# Substitutions at a nanobody interface with a DksA/TraR zinc finger protein

The target was a bacterial zinc finger DksA/TraR C4-type domain-containing protein.

Target sequence: MDKKLTKTFIDSQKERLEKDLKKILQQIEDLKKDDPFSDPDHASDNAAVDTDVREQVGHDTIEAQIKDLNRKTNDIKAALGRIEKNKYGHCEKCGKVVPLARLKLIPEAQYCVACEAKLRQ

Starting nanobody, numbered sequentially along the chain: QVQLQESGGGLVQPGGSLRLSCAASGFLLGFTPMSWVRQAPEKGLEWVSTISYFEGDSYYKDSVKGRFTVSRDNAKNTLYLQMNSLKPEDAAQYYCARDDDLRWGGLSPIFLLRGQGTQVTVSS

The two are predicted to dock like this:
Amino acid sequence: MDKKLTKTFIDSQKERLEKDLKKILQQIEDLKKDDPFSDPDHASDNAAVDTDVREQVGHDTIEAQIKDLNRKTNDIKAALGRIEKNKYGHCEKCGKVVPLARLKLIPEAQYCVACEAKLRQ
Amino acid sequence: QVQLQESGGGLVQPGGSLRLSCAASGFLLGFTPMSWVRQAPEKGLEWVSTISYFEGDSYYKDSVKGRFTVSRDNAKNTLYLQMNSLKPEDAAQYYCARDDDLRWGGLSPIFLLRGQGTQVTVSS
């Protein structure tokens, strides 16, 4: 019989997930401000070909970072949904309790380590 | 492009210290768990330490607790491993990685994003 997670632990994880989501959303907004293509004055008609290449590399870097952060926000929102449905802390594939150490490290974790490893193969 | 570059390894006597660095590019390491793993000759990957993202904790393999400290500098997007009181059994190629977990014992090659590693040698 799998050990149940306490309500106190689940409530603390909800609070952490909500805080993490806010921090990540703020970082996404900050990255958008740093994007060379987001400033109309810097993306004006005076860009030379060499200048456009440097701005394109900067834009591509920020886009990759935002994409990674968006994936994390989606995972966090899904974890908050699992809390609302009283399903948090159980592997979505095998149903076993996700180890406490894994949930402390990755509060948004959907699978136990074994199932995560199989899906990543 | 996501890249990790480890450095800071070298030859040290037993009891000595080294500080490893892992420079990340293409992602923000402060927003994901980061791990140190190591590989000795003819052995598999061995988990050493993990630092959680944001205000989370740091975790260590039992044999290195009290001797090793994982940290990061978000402004430099760099992960560190301070290794004190080094022993011959700590000699290995050291790698940093993201998406690692304390319970794996070893990392899945598909999701292990690491550089070339940095060699730590402890002479007798």

All structures and effects on binding were computed predictions rather than measurements.

## CDR1 and the flanks of CDR3

The first mutant carried F27T/D99G. The nanobody's Phe27, in CDR1, had grazed target Gln65, while Asp99, in CDR3, had no stable contact. It ranked lower than the starting design, which remained the incumbent, or best design so far. No reliable pose emerged, and the sparse original contacts did not explain the decline.

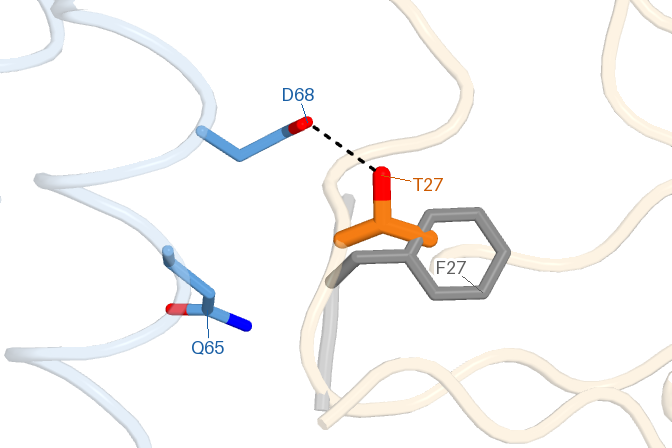
F27T near target Gln65 and Asp68, with the old side chain gray, the new one orange and target residues blue. Each close-up shows one of several predicted models, with close polar atoms joined by dashes; the text follows the consensus of the predictions, so the two can differ.

D99Q/S108E altered two CDR3 residues, neither in steady contact with the target. This mutant ranked far lower and could not be placed with confidence. An effect on loop shape or charge was possible, although the contacts offered no explanation.

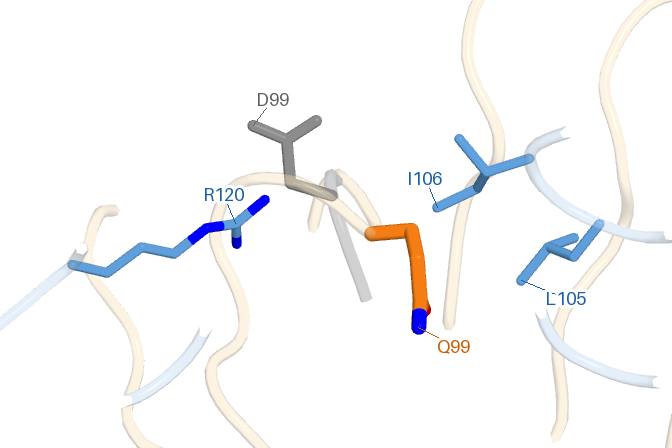
D99Q, overlaid on the earlier pose, with target Leu105, Ile106 and Arg120.

L28I/T32I/P33S lay entirely within CDR1. Leu28 had rested against the target's helical Gln27 and Gln65, and Pro33 against target Leu105, whereas Thr32 had no consistent partner. The combination ranked much lower. Its pose was uncertain, perhaps because two isoleucines and the loss of proline reshaped the loop.

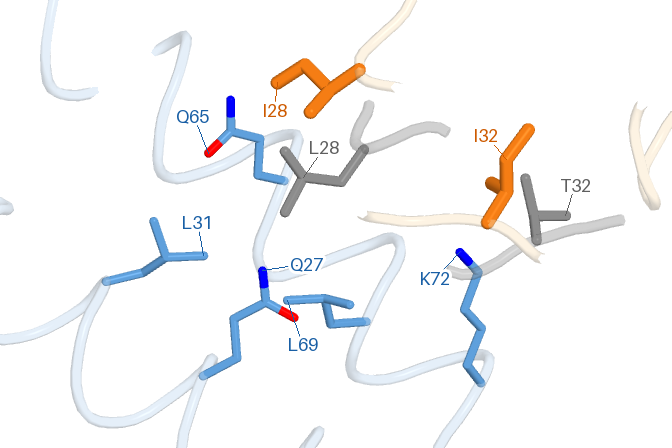
L28I/T32I near target Gln27, Gln65, Leu69 and Lys72.

P33V/F111Y changed the proline beside target Leu105 and a CDR3 phenylalanine lying against target Arg120. Ranking higher, it became the incumbent. In a shifted pose, Val33 only brushed target Leu105 and Ile106, and Tyr111 had no steady partner. However, nanobody Tyr59 met target Lys104, and target Arg120 gained a salt bridge with Asp99 and a backbone hydrogen bond with Leu102. The benefit probably came from this repositioning, which could not be assigned to either substitution.

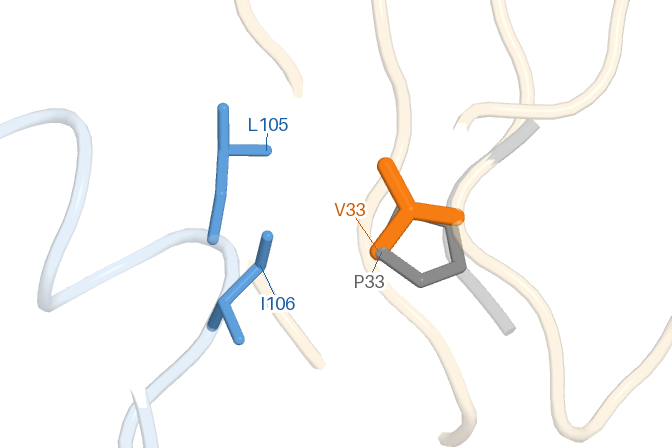
P33V beside target Leu105 and Ile106.

## The target's helices and the surface near Leu105

L28T/F31Q made two CDR1 positions polar. Leu28 had touched target Gln65, and Phe31 had nestled among target Ile24, Gln27 and Leu69. The mutant ranked far below the incumbent. No dependable pose was found, suggesting that this largely nonpolar helical patch needed hydrophobic cover.

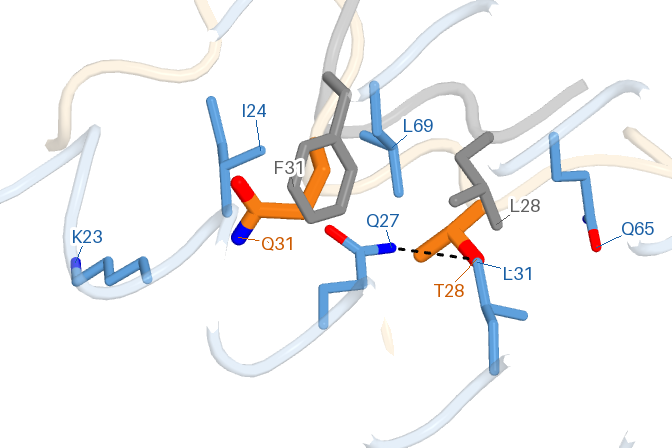
L28T/F31Q with target Ile24, Gln27, Gln65 and Leu69.

In G56S/L102G, the CDR2 glycine had skimmed target Arg16, and the CDR3 leucine had made a backbone hydrogen bond to target Arg120. The pair ranked lower. The pose moved, leaving Ser56 without a stable partner and the Gly102 backbone bonded to target Arg102. Nanobody Arg98 gained a salt bridge to target Asp68, but Ser52 lost its hydrogen bonds to target Arg16 and Leu105, and Tyr59 left target Lys104. These losses, with repulsion between nanobody Asp101 and target Glu116, plausibly outweighed the gain.

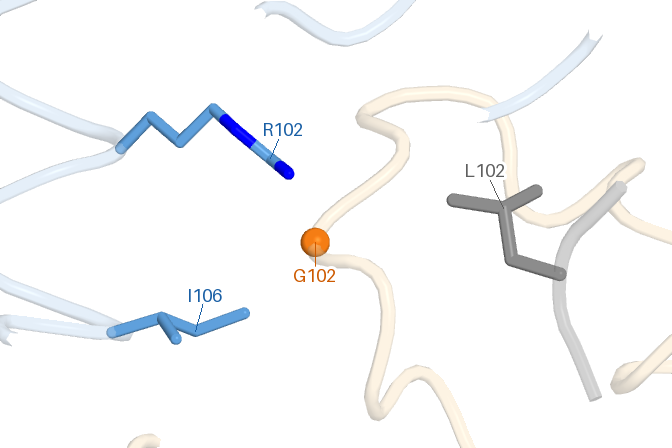
L102G near target Arg102 and Ile106, with the earlier nanobody overlaid on the new pose.

L28F/D99K/L107I replaced, respectively, a leucine against target Gln65, the aspartate paired with target Arg120, and a leucine against target Ala114. A far lower rank followed, with no trustworthy pose. Lysine may have turned attraction to the arginine into repulsion, although its effect was not isolated.

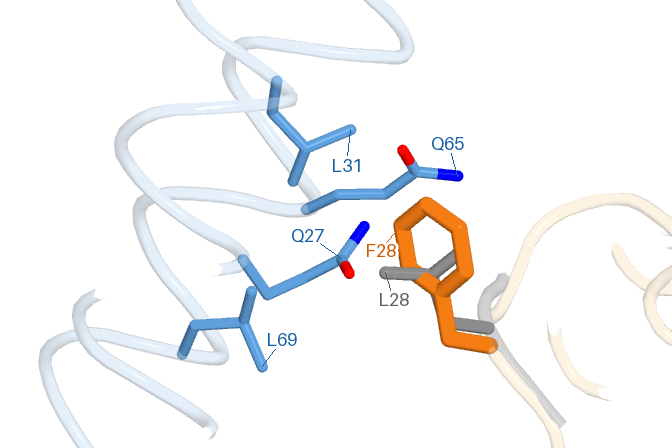
L28F among target Gln27, Leu31, Gln65 and Leu69.

F31Q/V33W removed the ring from target Ile24, Gln27 and Leu69 and enlarged the valine bordering target Leu105 and Ile106. It ranked far lower, and its placement was unresolved. Lost hydrophobic packing, crowding by tryptophan, or both could have been responsible.

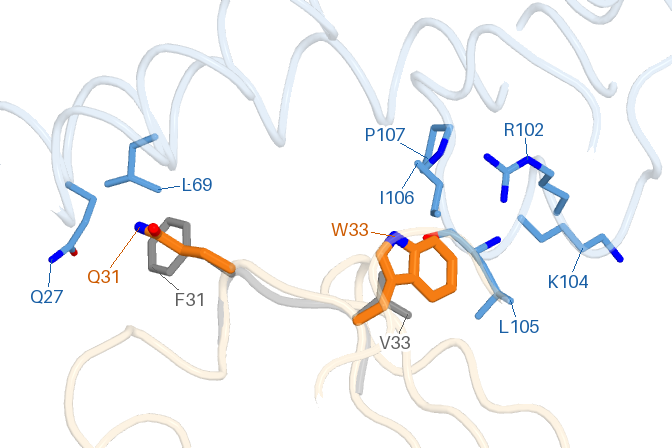
F31Q/V33W, overlaid on the earlier pose, with target Gln27, Leu69, Leu105 and Ile106.

## CDR2 and its neighboring loops

F31E/I51D/Y53I changed the same phenylalanine and two CDR2 residues. Ile51 had lightly touched target Leu105, while Tyr53 had lain against target Asp20, Pro107 and Glu108, hydrogen bonding to the last. The mutant ranked much lower, without a credible pose. Removing two rings and placing a charge at a nonpolar patch were likely costs.

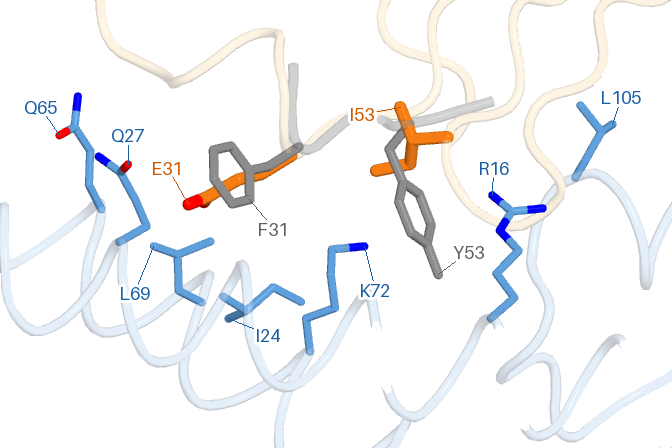
F31E/Y53I, overlaid on the earlier pose, with target Arg16, Ile24, Leu69 and Leu105.

G26L/F54S added a side chain where CDR1 had no steady contact and removed a CDR2 ring from target Asp20, Lys23 and Ile24. This mutant ranked higher and was carried forward. Leu26 reached target Thr61 and Ala64, and Ser54 hydrogen bonded to target Arg16 and Asp20. As the pose shifted, nanobody Ser25, Phe27 and Phe31 engaged target Gln65, Asp68 and Lys23, respectively, while Ser52 lost its hydrogen bonds. Broader CDR1 coverage of the helices may have supplied the advantage.

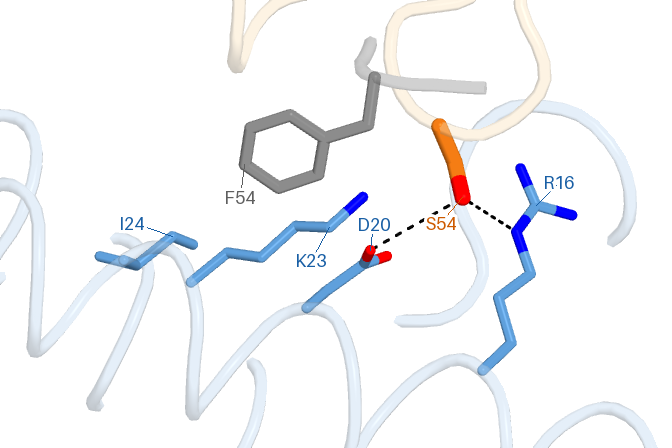
F54S with target Arg16, Asp20, Lys23 and Ile24.

S52A/R98N affected a serine in marginal contact with target Leu105 and a CDR3 arginine that formed a salt bridge with target Asp68, close to target Arg71. It ranked far lower and yielded no reliable arrangement. Loss of the bridge seemed the likelier cause, since asparagine is short and uncharged.

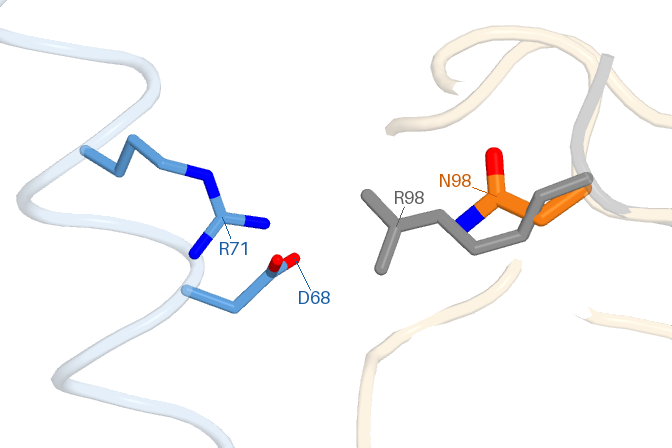
R98N, overlaid on the earlier pose, with target Asp68 and Arg71.

F31Y/Y53H/D100P spanned all three loops. Phe31 had occupied the helical patch, reaching target Lys23 and Lys72, and Tyr53 had bonded to target Glu108. Asp100 had contacted target Arg102 and Ile106 and paired with target Arg120, near Glu116. The result ranked far lower, with an uncertain pose. Proline would remove that pairing and constrain CDR3, though either aromatic substitution might also have contributed.

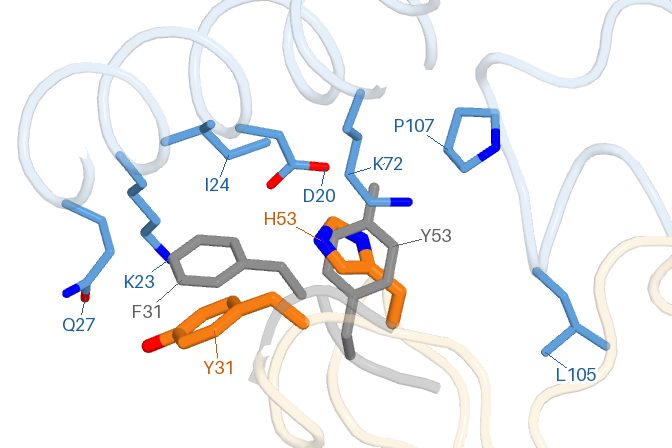
F31Y/Y53H, overlaid on the earlier pose, with target Asp20, Ile24, Gln27 and Pro107.

V33P/S54F/R103Y restored two starting residues and made a CDR3 position aromatic. Val33 had contacted target Leu105, Ser54 had bonded to target Arg16 and Asp20, and Arg103 had leaned on target Val113. The mutant ranked higher and replaced the incumbent. Pro33 and Tyr103 kept their predecessors' partners, and Phe54 covered target Asp20 and Lys23. Nanobody Tyr53 traded its bond to target Glu108 for contacts with Arg16 and Pro107, while Phe31 withdrew from target Lys23 and Lys72. Better CDR2 packing, or an uncharged ring against the target valine, could have explained the gain.

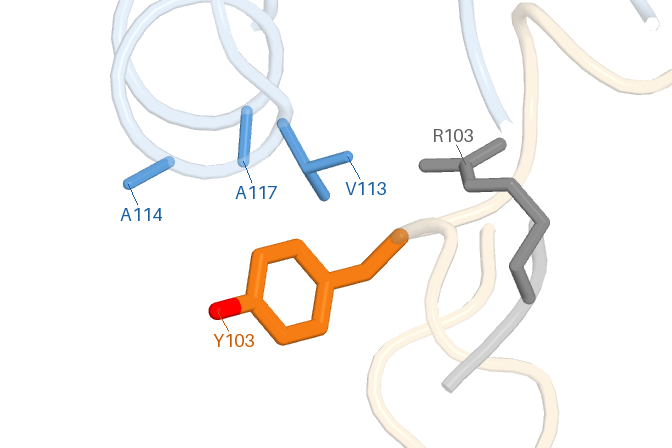
R103Y near target Val113, Ala114 and Ala117, with the earlier nanobody overlaid on the new pose.

## Aromatic and charged contacts across the loops

F31N/T32D/Y53F altered the ring on target Ile24, Gln27 and Leu69, a threonine grazing target Lys72, and the tyrosine hydrogen bonded to target Arg16 and Asp20. It ranked far lower. Asn31 bonded to target Gln27 and Lys72, and Asp32 formed a salt bridge with that lysine but approached the target's like-charged Asp68. Phe53 retained only packing against target Arg16. The new polar contacts apparently could not replace the lost hydrophobic cover and tyrosine hydrogen bonds.

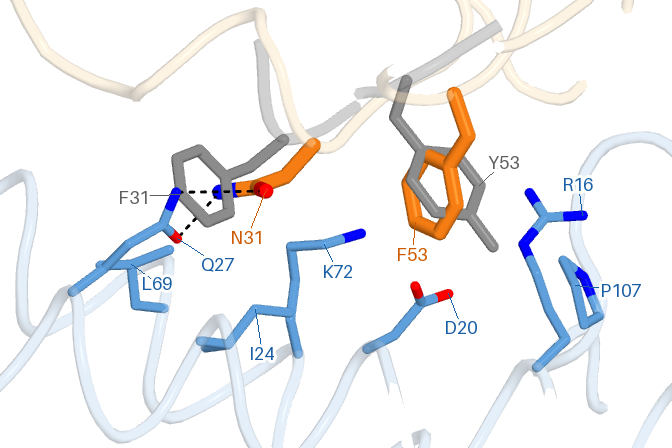
F31N/Y53F with target Arg16, Asp20, Gln27 and Lys72.

F54R/Y103V exchanged the rings lying against target Asp20 and Lys23 and against target Val113. This pair ranked much lower and lacked a convincing pose. Because serine had been tolerated at nanobody position 54, repulsion of arginine by target Arg16 and Lys23 was plausible, as was insufficient reach by valine.

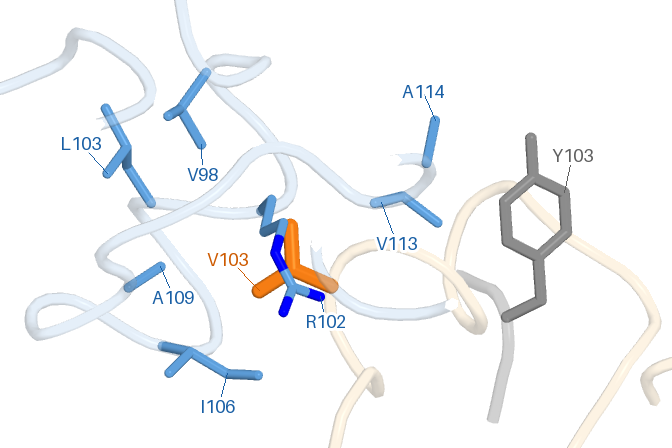
Y103V, overlaid on the earlier pose, with target Ile106, Val113 and Ala114.

With F27K/P33Y, the residues packed against target Asp68 and Leu105 were replaced. The mutant ranked far lower, and no placement was secure. Although lysine could in principle pair with the aspartate, tyrosine may have been too large for a site that had accepted proline and valine.

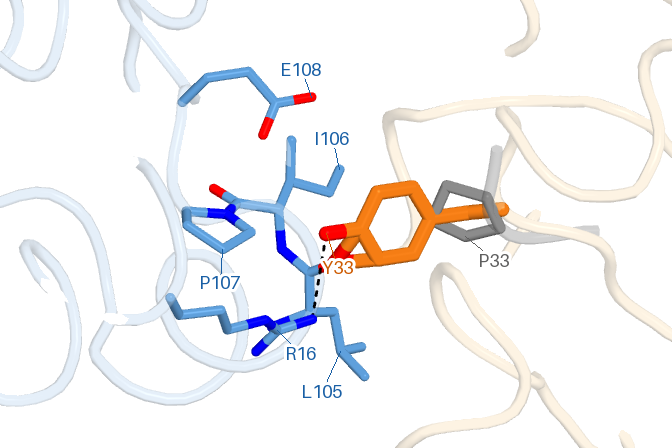
P33Y near target Leu105, Ile106 and Pro107.

F27L/R98I/D99Y changed the ring and the arginine that both engaged target Asp68, along with an aspartate now only skirting target Leu105 and Ile106. It ranked far below the incumbent. The pose was unresolved, consistent with a need for the Arg98 salt bridge, although three residues changed together.

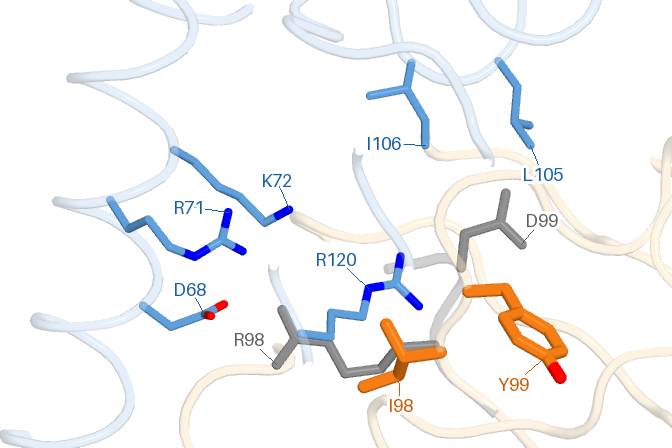
R98I/D99Y, overlaid on the earlier pose, with target Asp68, Arg71, Leu105 and Arg120.

## The interface as a whole

The best design arose from V33P/S54F/R103Y and ranked far higher than the start, with a confidently predicted interface. Its net substitutions were G26L/R103Y/F111Y.

Final sequence: QVQLQESGGGLVQPGGSLRLSCAASLFLLGFTPMSWVRQAPEKGLEWVSTISYFEGDSYYKDSVKGRFTVSRDNAKNTLYLQMNSLKPEDAAQYYCARDDDLYWGGLSPIYLLRGQGTQVTVSS

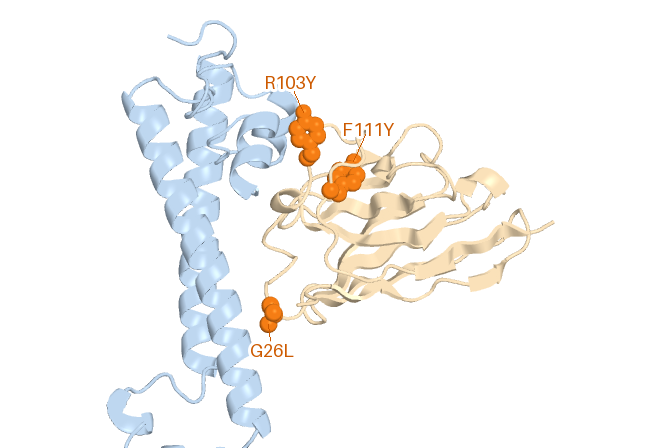
The final complex, with the target pale blue, the nanobody pale orange and side chains differing from the start as orange spheres.

The predictions favored a hydrophobic CDR1 across the target's helices: Leu26 on target Ala64, Phe27 on Asp68, Leu28 on Gln27 and Gln65, and Phe31 on Ile24 and Leu69. Target Leu105 suited a compact proline or valine at nanobody position 33, supported by Thr50 and Trp104. In CDR2, Tyr53 supplied both a ring and hydrogen bonds to target Arg16 and Asp20, while position 54 accepted phenylalanine or serine. The favored CDR3 paired Arg98 with target Asp68 and Asp100 with target Arg71, offered backbone hydrogen bonds to target Arg120, and laid Tyr103 on target Val113.

The predictions disfavored nanobodies with more polar residues at 31, bulky rings at 33 or arginine at 54, and those replacing Phe27, Leu28, Tyr53, Arg98 or even the lightly engaged Asp99. Since every mutant combined substitutions, these preferences remained inferences about each position.